Fitting a nanobody to an EthD domain

The binder covers a patch of the target where helices lie beside a strand and the loop leading into it. The surface mixes acidic, basic and hydrophobic side chains with exposed backbone. The target is an EthD domain-containing protein from Alphaproteobacteria, and the binder is a nanobody of 125 residues.

Target sequence: MPAAFFIVRATVTDPAKRAAFDAWYSREHVPDAVKSFGATRAWRYWSLTEPSLHHAMYQFPDQDALDRAMSGPHLDRLIADFNRDWPDETRTREMLVLAEEFVP

Starting binder sequence: QVQLVESGGGVVQTGDSLMLSCTVSGHNFKYYSLGWFRQTPRKQREFVAAIGLGGTLTIYGNSVKGRFTVSRDNAKNMVYLRMNSLKPEDTAVYFCAVDPVNSFKLSRAEDYDYWGQGTQVTVSS

The predicted pose of the binder on its target:
Amino acid sequence: MPAAFFIVRATVTDPAKRAAFDAWYSREHVPDAVKSFGATRAWRYWSLTEPSLHHAMYQFPDQDALDRAMSGPHLDRLIADFNRDWPDETRTREMLVLAEEFVP
Amino acid sequence: QVQLVESGGGVVQTGDSLMLSCTVSGHNFKYYSLGWFRQTPRKQREFVAAIGLGGTLTIYGNSVKGRFTVSRDNAKNMVYLRMNSLKPEDTAVYFCAVDPVNSFKLSRAEDYDYWGQGTQVTVSS
């Protein structure tokens, strides 16, 4: 079964908030999300072309594992936690299934 | 492209209960956040309720909090709005809407990409 991924893109429009957002995401949010989802790996990124844009990406063993994580109470709690702490920041999301991994 | 069809509207009396349903097309329903909005002819569209894709994050407009309940059934591709203790002020066209990828804030109409045609609810005094 191919791996699956959950990606969250957050826009931190105010530059003065980005350092605190970065620290909060690293110290609190990613560790909580990885544990709560049962993700196998996670990554965080700041966009090089859009400085306001932060990505978090979570890997799952397969689509069934992703679907269980997304349909349970943990996602809703993590959304509420974000909205409480970061009421002005917007997010979008993506859910993906691995089509191909190429290793040179 | 997502199509939404509301049903369950009608004419009821003050104090009655009513349940609205919305059927959502496609295979991706479980990945959507869903909302209910309402509109009268002379007012702007008002947020009523929304439910996150996990099924437990729910939010309600102040005028309906405690009376209305939103829920979803991913197996049937349906979202529901149970309306208890109905008042004449609840008379409106009710719309369901889908936020497939855009916002976790849920209450803003501009964050919803796809909308149903609406179903009329009329509450008589």
């Amino acid at each position: 079964m191919p791996a699956a991924f959950f990606i969250v893109r957050a826009t931190v429009t105010d530059p003065a908030k980005r350092a605190a957002f970065d620290a909060w995401y690293s110290r609190e949010h990613v560790p909580d999300a990885v544990k709560s989802f049962g993700a196998t790996r996670a990554w965080r990124y700041w966009s090089l072309t859009e400085p306001s844009l932060h990505h978090a990406m979570y890997q799952f063993p397969d689509q069934d594992a992703l679907d269980r994580a997304m349909s349970g109470p943990h996602l809703d709690r993590l959304i509420a936690d974000f909205n409480r702490d970061w009421p002005d920041e917007t997010r979008t999301r993506e859910m993906l299934v691995l089509a191909e991994e190429f290793v040179p | 492209q997502v199509q939404l069809v509301e049903s369950g509207g009608g004419v009821v009396q003050t104090g009655d209960s009513l349940m609205l349903s919305c059927t959502v097309s496609g295979h991706n329903f479980k990945y959507y956040s869903l909302g209910w909005f309402r509109q009268t002819p002379r007012k702007q569209r008002e947020f009523v309720a929304a439910i996150g894709l996990g099924g437990t994050l729910t939010i309600y407009g102040n005028s309906v909090k405690g009376r209305f309940t939103v829920s979803r059934d991913n197996a049937k591709n349906m979202v529901y709005l149970r309306m208890n203790s109905l008042k004449p002020e609840d008379t409106a066209v009710y719309f369901c809407a889908v936020d497939p990828v855009n916002s976790f804030k849920l209450s803003r109409a501009e964050d919803y990409d796809y909308w149903g045609q609406g179903t009329q609810v009329t509450v008589s005094s």

Numbering runs sequentially along each chain and follows no antibody scheme. All structures and effects here come from computational prediction, and none is measured.

At the start, the binder's CDR1 loop meets target Gln63, Asp67 and Met95. CDR2 lies against the helical stretch from Met70 to Ile79, and CDR3 reaches Asn83, Pro87, Arg91 and Arg93. Each step makes replacements in the running best, initially the starting binder, and is compared with it.

Problem 1. What does Asp99→Trp/Val101→Asn do in CDR3?

Solution. The modelled interaction is about unchanged, so the starting binder remains the running best. Asp99 has no steady contact, and tryptophan only grazes target Arg93. Asn101 brushes target Thr92 and Arg93 without valine's backbone hydrogen bond to Arg93, while binder Phe104 gains packing on target Val8. These shifts may offset each other.

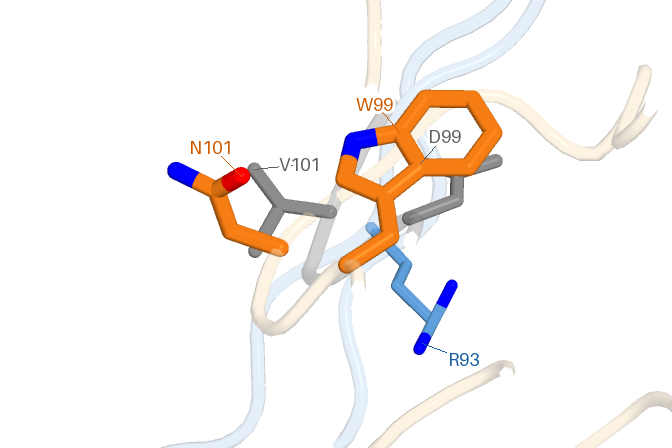
Val101→Asn and Asp99→Trp near target Arg93, with old side chains in gray, new ones in orange and target residues in blue. Throughout, dashed lines are the polar contacts of just the one model drawn; only those that persist from model to model count as bonds in the text.

Problem 2. How does Leu53→Tyr/Pro100→Trp compare?

Solution. Again the modelled interaction holds level, and neither replacement is kept. In CDR2, Tyr53 retains leucine's packing on target Met70, Leu75 and Arg93 and adds Met95. Trp100 loses proline's faint touch on Arg93. Binder Phe104 gains target Val8, but Thr56 loses its backbone hydrogen bond to target Asp76 and Leu57 leaves target Ile79. The ring seems to fit at some cost to its neighbours.

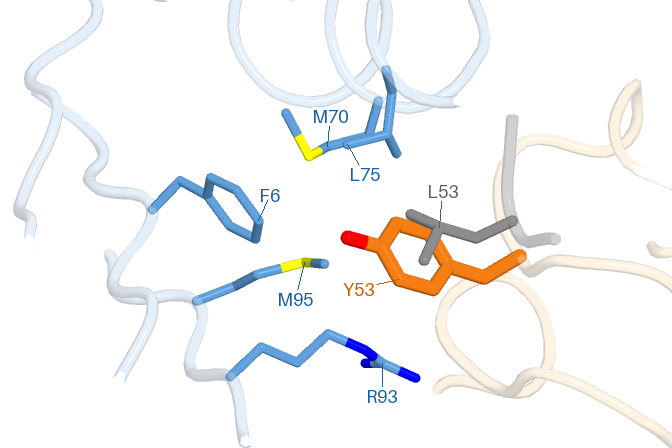
Leu53→Tyr among target Phe6, Met70, Leu75, Arg93 and Met95.

Problem 3. What follows from Tyr31→Arg in CDR1?

Solution. The modelled interaction stays much the same, and tyrosine remains. Tyr31 hydrogen-bonds to target Gln63 and Asp67 and packs on Asp67 and Met95. Arginine keeps the Gln63 bond and Met95 packing and forms a salt bridge with Asp67; binder Phe104 also picks up target Val8. A long hydrogen-bond donor can apparently do tyrosine's job.

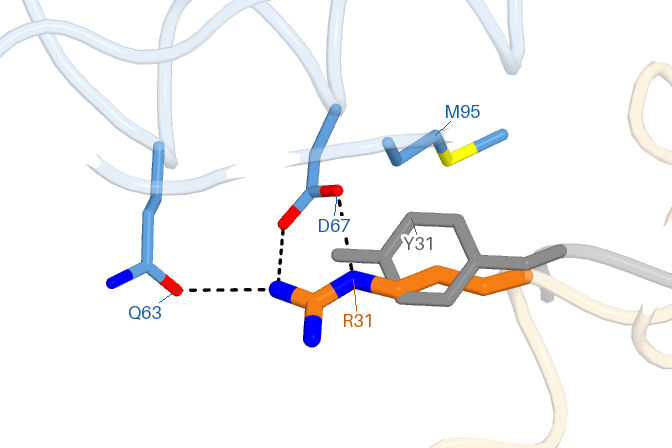
Tyr31→Arg beside target Gln63, Asp67 and Met95.

Problem 4. What is the effect of Ser103→Arg in CDR3?

Solution. The modelled interaction gets stronger, and this becomes the running best. Serine grazes target Arg91, and arginine touches Arg91, Thr92 and Arg93 only lightly. Binder Asn102 gains a backbone hydrogen bond to Arg93, while Leu53 stops packing on that residue. The benefit may be indirect, through the way CDR3 settles against the strand.

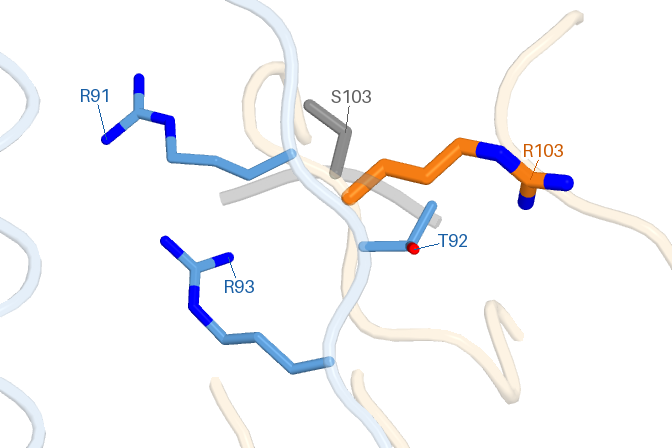
Ser103→Arg near target Arg91, Thr92 and Arg93.

Problem 5. What happens with Leu53→Val/Arg103→Glu?

Solution. The pair weakens the modelled interaction and is dropped. The shorter valine keeps target Leu75 and picks up Arg93 but loses Met70. Glu103 skims target Thr90, Arg91 and Thr92, forming no salt bridge despite the arginines nearby. Binder Tyr31 gains a backbone hydrogen bond to Arg93. Either replacement could be responsible.

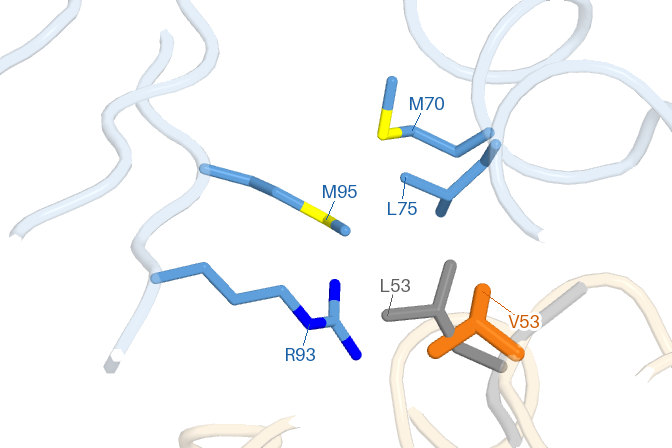
Leu53→Val with target Met70, Leu75, Arg93 and Met95.

Problem 6. How does Leu53→Val/Leu57→Ile fare in CDR2?

Solution. The modelled interaction gets weaker, so both leucines stay. Ile57 reproduces leucine's backbone hydrogen bond to target Asp76 and its packing on Asp76 and Ile79. Val53 holds target Leu75 but again misses Met70. That recurring loss suggests valine is too short, although it is never tested alone.

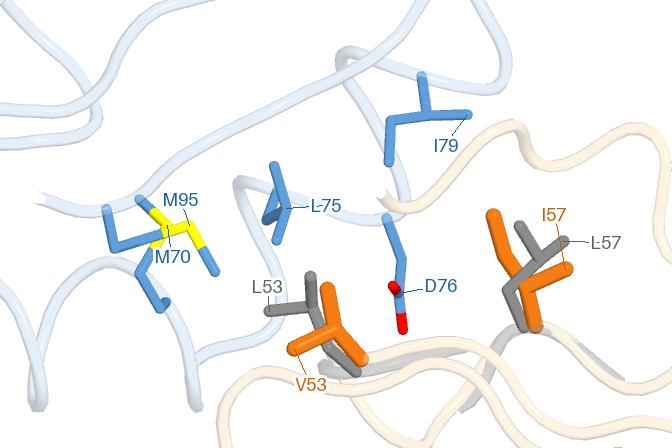
Leu57→Ile and Leu53→Val against target Met70, Leu75, Asp76, Ile79 and Met95.

Problem 7. What comes of Thr56→Ser/Asn102→Phe?

Solution. The modelled interaction becomes far weaker, and the variant is set aside. In CDR2, serine preserves threonine's backbone and side-chain hydrogen bonds to target Asp76. Phe102 packs on target Ile79 and Arg93 and still bonds through its own backbone, but its ring cannot supply asparagine's hydrogen bond to the Arg93 backbone. Binder Val101 also loses target Thr92. Position 102 is the likelier cause.

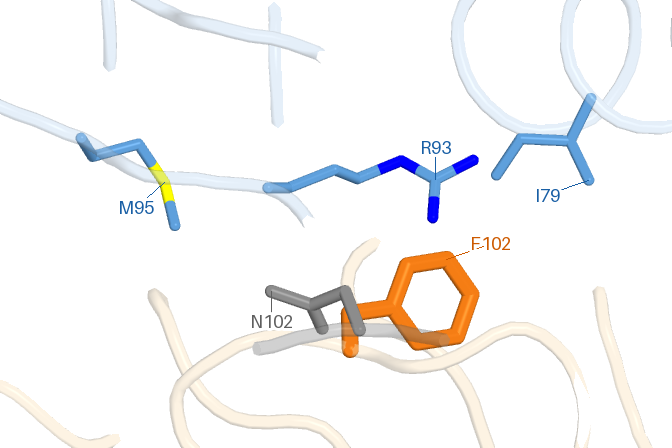
Asn102→Phe beside target Ile79, Arg93 and Met95.

Problem 8. What does Tyr31→Lys/Phe104→Asn change?

Solution. A weaker modelled interaction results, leaving the running best in place. Lys31 forms a salt bridge with target Asp67 and packs on Met95, but lacks the Gln63 bond that tyrosine and arginine make. In CDR3, Phe104 only skims target Asn83 and Arg93, whereas asparagine bonds to the backbone of Glu89 and Arg91 and packs on Thr90 and Arg91. The loss at Gln63 may outweigh these additions.

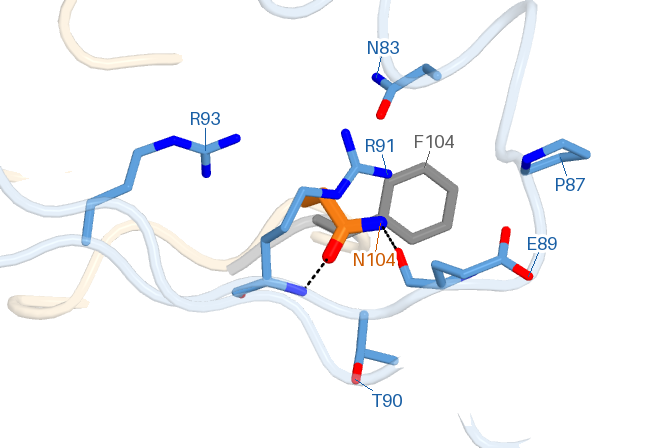
Phe104→Asn with target Asn83, Pro87, Glu89, Thr90, Arg91 and Arg93.

Problem 9. Where does Tyr31→Val/Phe104→Trp lead?

Solution. The modelled interaction is much weaker, and neither replacement is kept. The binder cannot be placed reliably, so the new contacts are unknown. Valine's side chain cannot make tyrosine's hydrogen bonds to target Gln63 and Asp67, and tryptophan adds bulk where phenylalanine has only light contact. Either could matter.

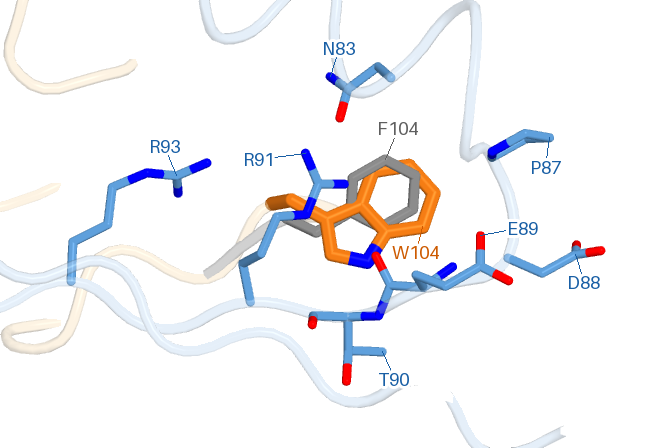
Phe104→Trp near target Asn83, the stretch from Pro87 to Arg91, and Arg93.

Problem 10. What does Asn102→Asp do on its own?

Solution. It makes the modelled interaction far weaker, so asparagine stays. Aspartate packs on target Arg93 and forms a salt bridge with it, but asparagine's hydrogen bonds to that residue disappear. New backbone bonds from binder Tyr31 to Arg93 and from Phe104 to target Asn83 do not compensate. Asparagine's amide can donate a hydrogen bond to a backbone carbonyl and a carboxylate cannot, which probably matters more here than charge pairing.

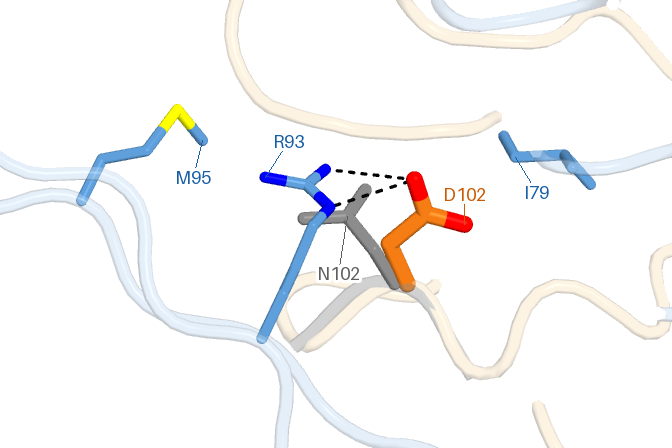
Asn102→Asp beside target Ile79, Arg93 and Met95.

Problem 11. What is the result of Thr56→Lys/Val101→Ile?

Solution. The modelled interaction weakens, and the pair is discarded. Like valine, Ile101 packs on target Thr92 and bonds backbone to backbone with Arg93. Lys56 keeps the backbone bond to target Asp76 and packs against it, but loses threonine's side-chain hydrogen bond and forms no salt bridge. A short hydroxyl side chain seems better placed for this aspartate.

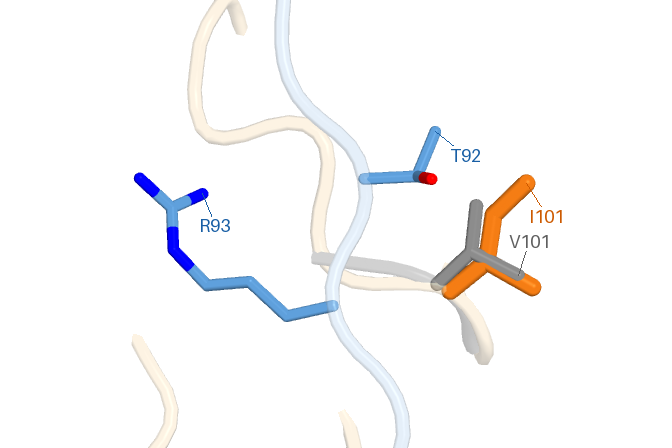
Val101→Ile against target Thr92 and Arg93.

Problem 12. How does Val101→Lys/Asp111→Asn perform in CDR3?

Solution. The modelled interaction gets stronger, and both replacements enter the running best. Lys101 keeps valine's packing on target Thr92 and backbone bond with Arg93. Neither aspartate nor asparagine at 111 makes steady contact. The contacts therefore do not explain the gain, and neither replacement can take the credit alone.

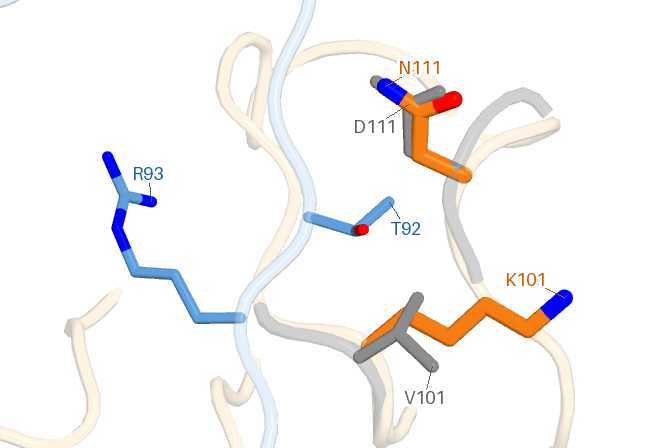
Val101→Lys and Asp111→Asn, with target Thr92 and Arg93.

Problem 13. What follows from Phe104→Thr/Lys105→Arg?

Solution. Together they strengthen the modelled interaction and are carried forward. In the running best, Phe104 packs on target Asn83, Pro87 and Arg91. Threonine instead packs on Thr90 and hydrogen-bonds to the Arg91 backbone through both its own backbone and its hydroxyl. Lys105 grazes target Pro87, whereas arginine packs on Thr90. CDR3 appears to pair more fully with the strand, though the two contributions cannot be separated.

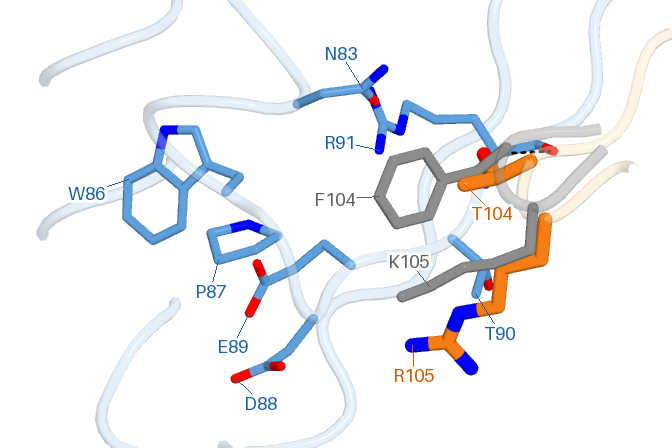
Phe104→Thr and Lys105→Arg with target Asn83 and the stretch from Trp86 to Arg91.

Problem 14. What happens with Tyr31→His/Arg103→Ile?

Solution. The modelled interaction gets far weaker, and the running best stands. No dependable arrangement of the complex emerges. Histidine may be too short for tyrosine's bonds to target Gln63 and Asp67, and isoleucine removes the arginine that helped in step 4 despite its light contacts. Their shares are unknown.

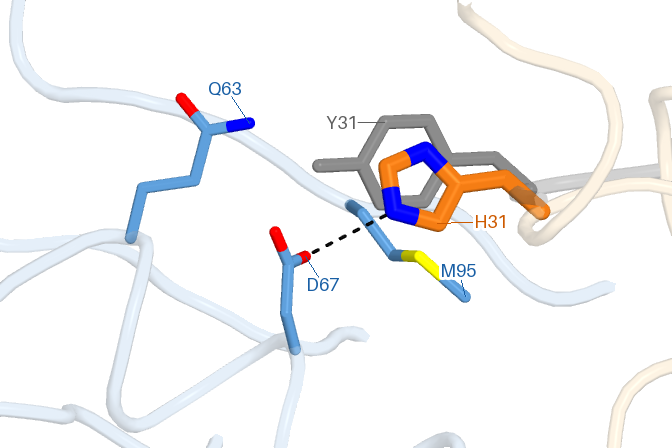
Tyr31→His near target Gln63, Asp67 and Met95.

Problem 15. How does Tyr31→His/Leu53→Phe compare?

Solution. This pair gives a weaker modelled interaction and is not kept. His31 packs on target Met95 but loses Gln63 and Asp67. Phe53 adds target Phe6, Arg93 and Met95 to leucine's Met70 and Leu75, and binder Arg105 gains a bond to the target's Pro87 backbone. As with Tyr53 in step 2, binder Thr56 loses its backbone bond to target Asp76 and Leu57 leaves Ile79. That step came out level, which casts suspicion on histidine here.

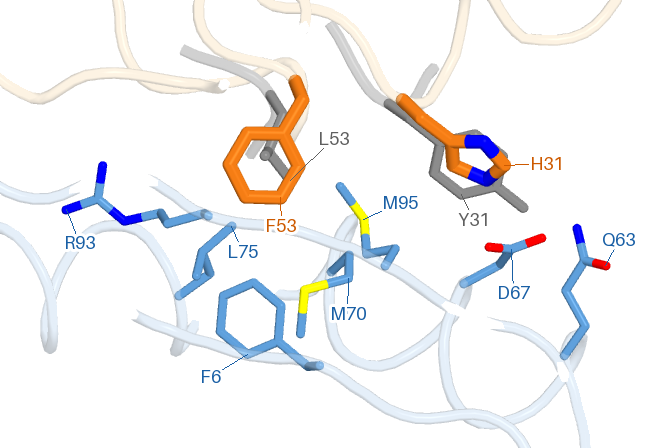
Leu53→Phe and Tyr31→His among target Phe6, Gln63, Asp67, Met70, Leu75, Arg93 and Met95.

Problem 16. What does Tyr31→Asp do by itself?

Solution. The modelled interaction weakens greatly, so tyrosine stays. The binder's placement is too uncertain to read contacts from. Aspartate probably falls short of target Gln63 and Met95 and brings a negative charge toward Asp67, where tyrosine offers a hydrogen bond.

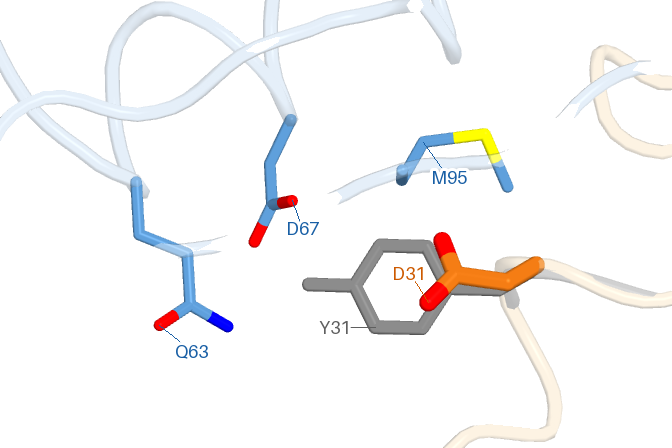
Tyr31→Asp laid onto the earlier design's pose, with target Gln63, Asp67 and Met95.

Problem 17. What is the effect of Thr104→Arg?

Solution. The modelled interaction gets weaker, and threonine is retained. Arginine keeps the backbone pairing with target Arg91 and the packing on Thr90, adding hydrogen bonds to Asn83 and the Pro87 backbone and packing on Asn83 and Arg91. However, the hydroxyl's bond to the Arg91 backbone goes, a positive charge now sits near Arg91, and binder Arg105 leaves Thr90. These costs seem to exceed the value of the extra contacts.

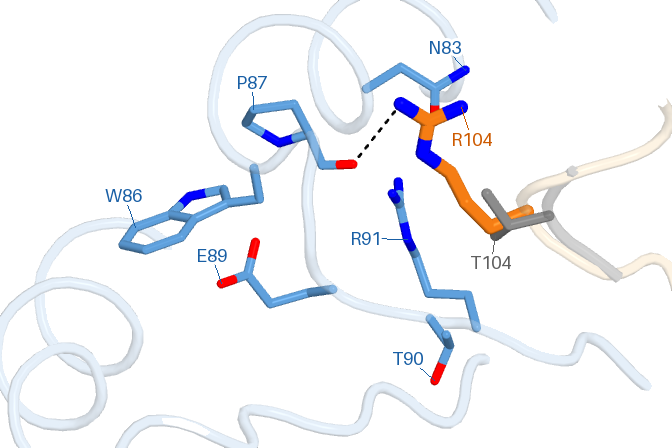
Thr104→Arg with target Asn83, Trp86, Pro87, Glu89, Thr90 and Arg91.

Problem 18. What comes of Tyr31→Asn/Gly55→Ile?

Solution. The modelled interaction is far weaker, and the variant is dropped. The prediction settles on no trustworthy pose. Asparagine can donate hydrogen bonds but may lack tyrosine's reach to target Gln63 and Asp67. Gly55 only grazes target Asp76, yet a branched side chain there could strain the CDR2 loop. Neither explanation is tested alone.

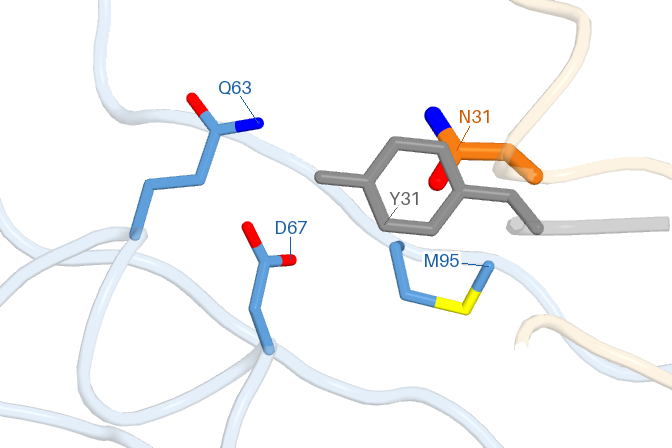
Tyr31→Asn near target Gln63, Asp67 and Met95.

Problem 19. How does Tyr31→Asp/Asn102→Ile fare?

Solution. A much weaker modelled interaction leaves the running best unchanged. The complex has no reliable geometry. Asp31 alone has a similar effect in step 16, so the cost of isoleucine is unknown, although its side chain cannot make asparagine's bond to the target's Arg93 backbone.

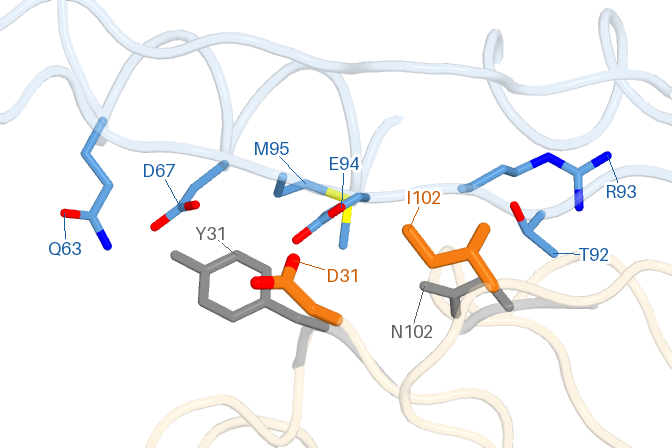
Asn102→Ile and Tyr31→Asp laid onto the earlier design's pose, with target Gln63, Asp67 and Thr92 to Met95.

The overall best is the design from step 13, carrying Val101→Lys/Ser103→Arg/Phe104→Thr/Lys105→Arg/Asp111→Asn, all in CDR3. Its modelled interaction is far stronger than that of the starting binder, and its interface is predicted with confidence.

Final binder sequence: QVQLVESGGGVVQTGDSLMLSCTVSGHNFKYYSLGWFRQTPRKQREFVAAIGLGGTLTIYGNSVKGRFTVSRDNAKNMVYLRMNSLKPEDTAVYFCAVDPKNRTRLSRAENYDYWGQGTQVTVSS

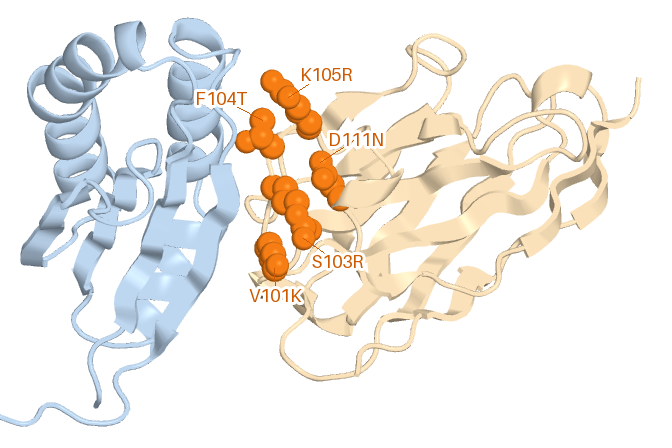
The whole final complex, with the target in pale blue, the binder in pale orange and side chains that differ from the start as orange spheres.

The predictions favor a CDR3 that hydrogen-bonds along the target's backbone at Arg91 and Arg93. Binder position 102 wants asparagine's neutral amide, and 104 suits a small, uncharged hydroxyl side chain such as threonine. Arg103 helps with little direct contact. Lys101 and Arg105 pack on target Thr92 and Thr90 respectively, though each arrives with another replacement.

In CDR1, the predictions favor a long donor at 31, tyrosine or arginine, that reaches target Gln63 and Asp67 and packs on Met95, alongside binder Lys30's salt bridge to Asp67. In CDR2, they favor leucine at 53 to span target Met70 and Leu75, a hydroxyl at 56 for Asp76, and a hydrophobic residue at 57 over Ile79. Rings at 53 bring no evident gain.

The clearest things to avoid are aspartate at 31 or 102 and arginine at 104. Other short side chains at 31, valine at 53 and hydrophobic residues at 102 also look unfavorable, though only in paired replacements. On this surface, an added salt bridge or wider packing is not predicted to make up for losing well-placed hydrogen bonds.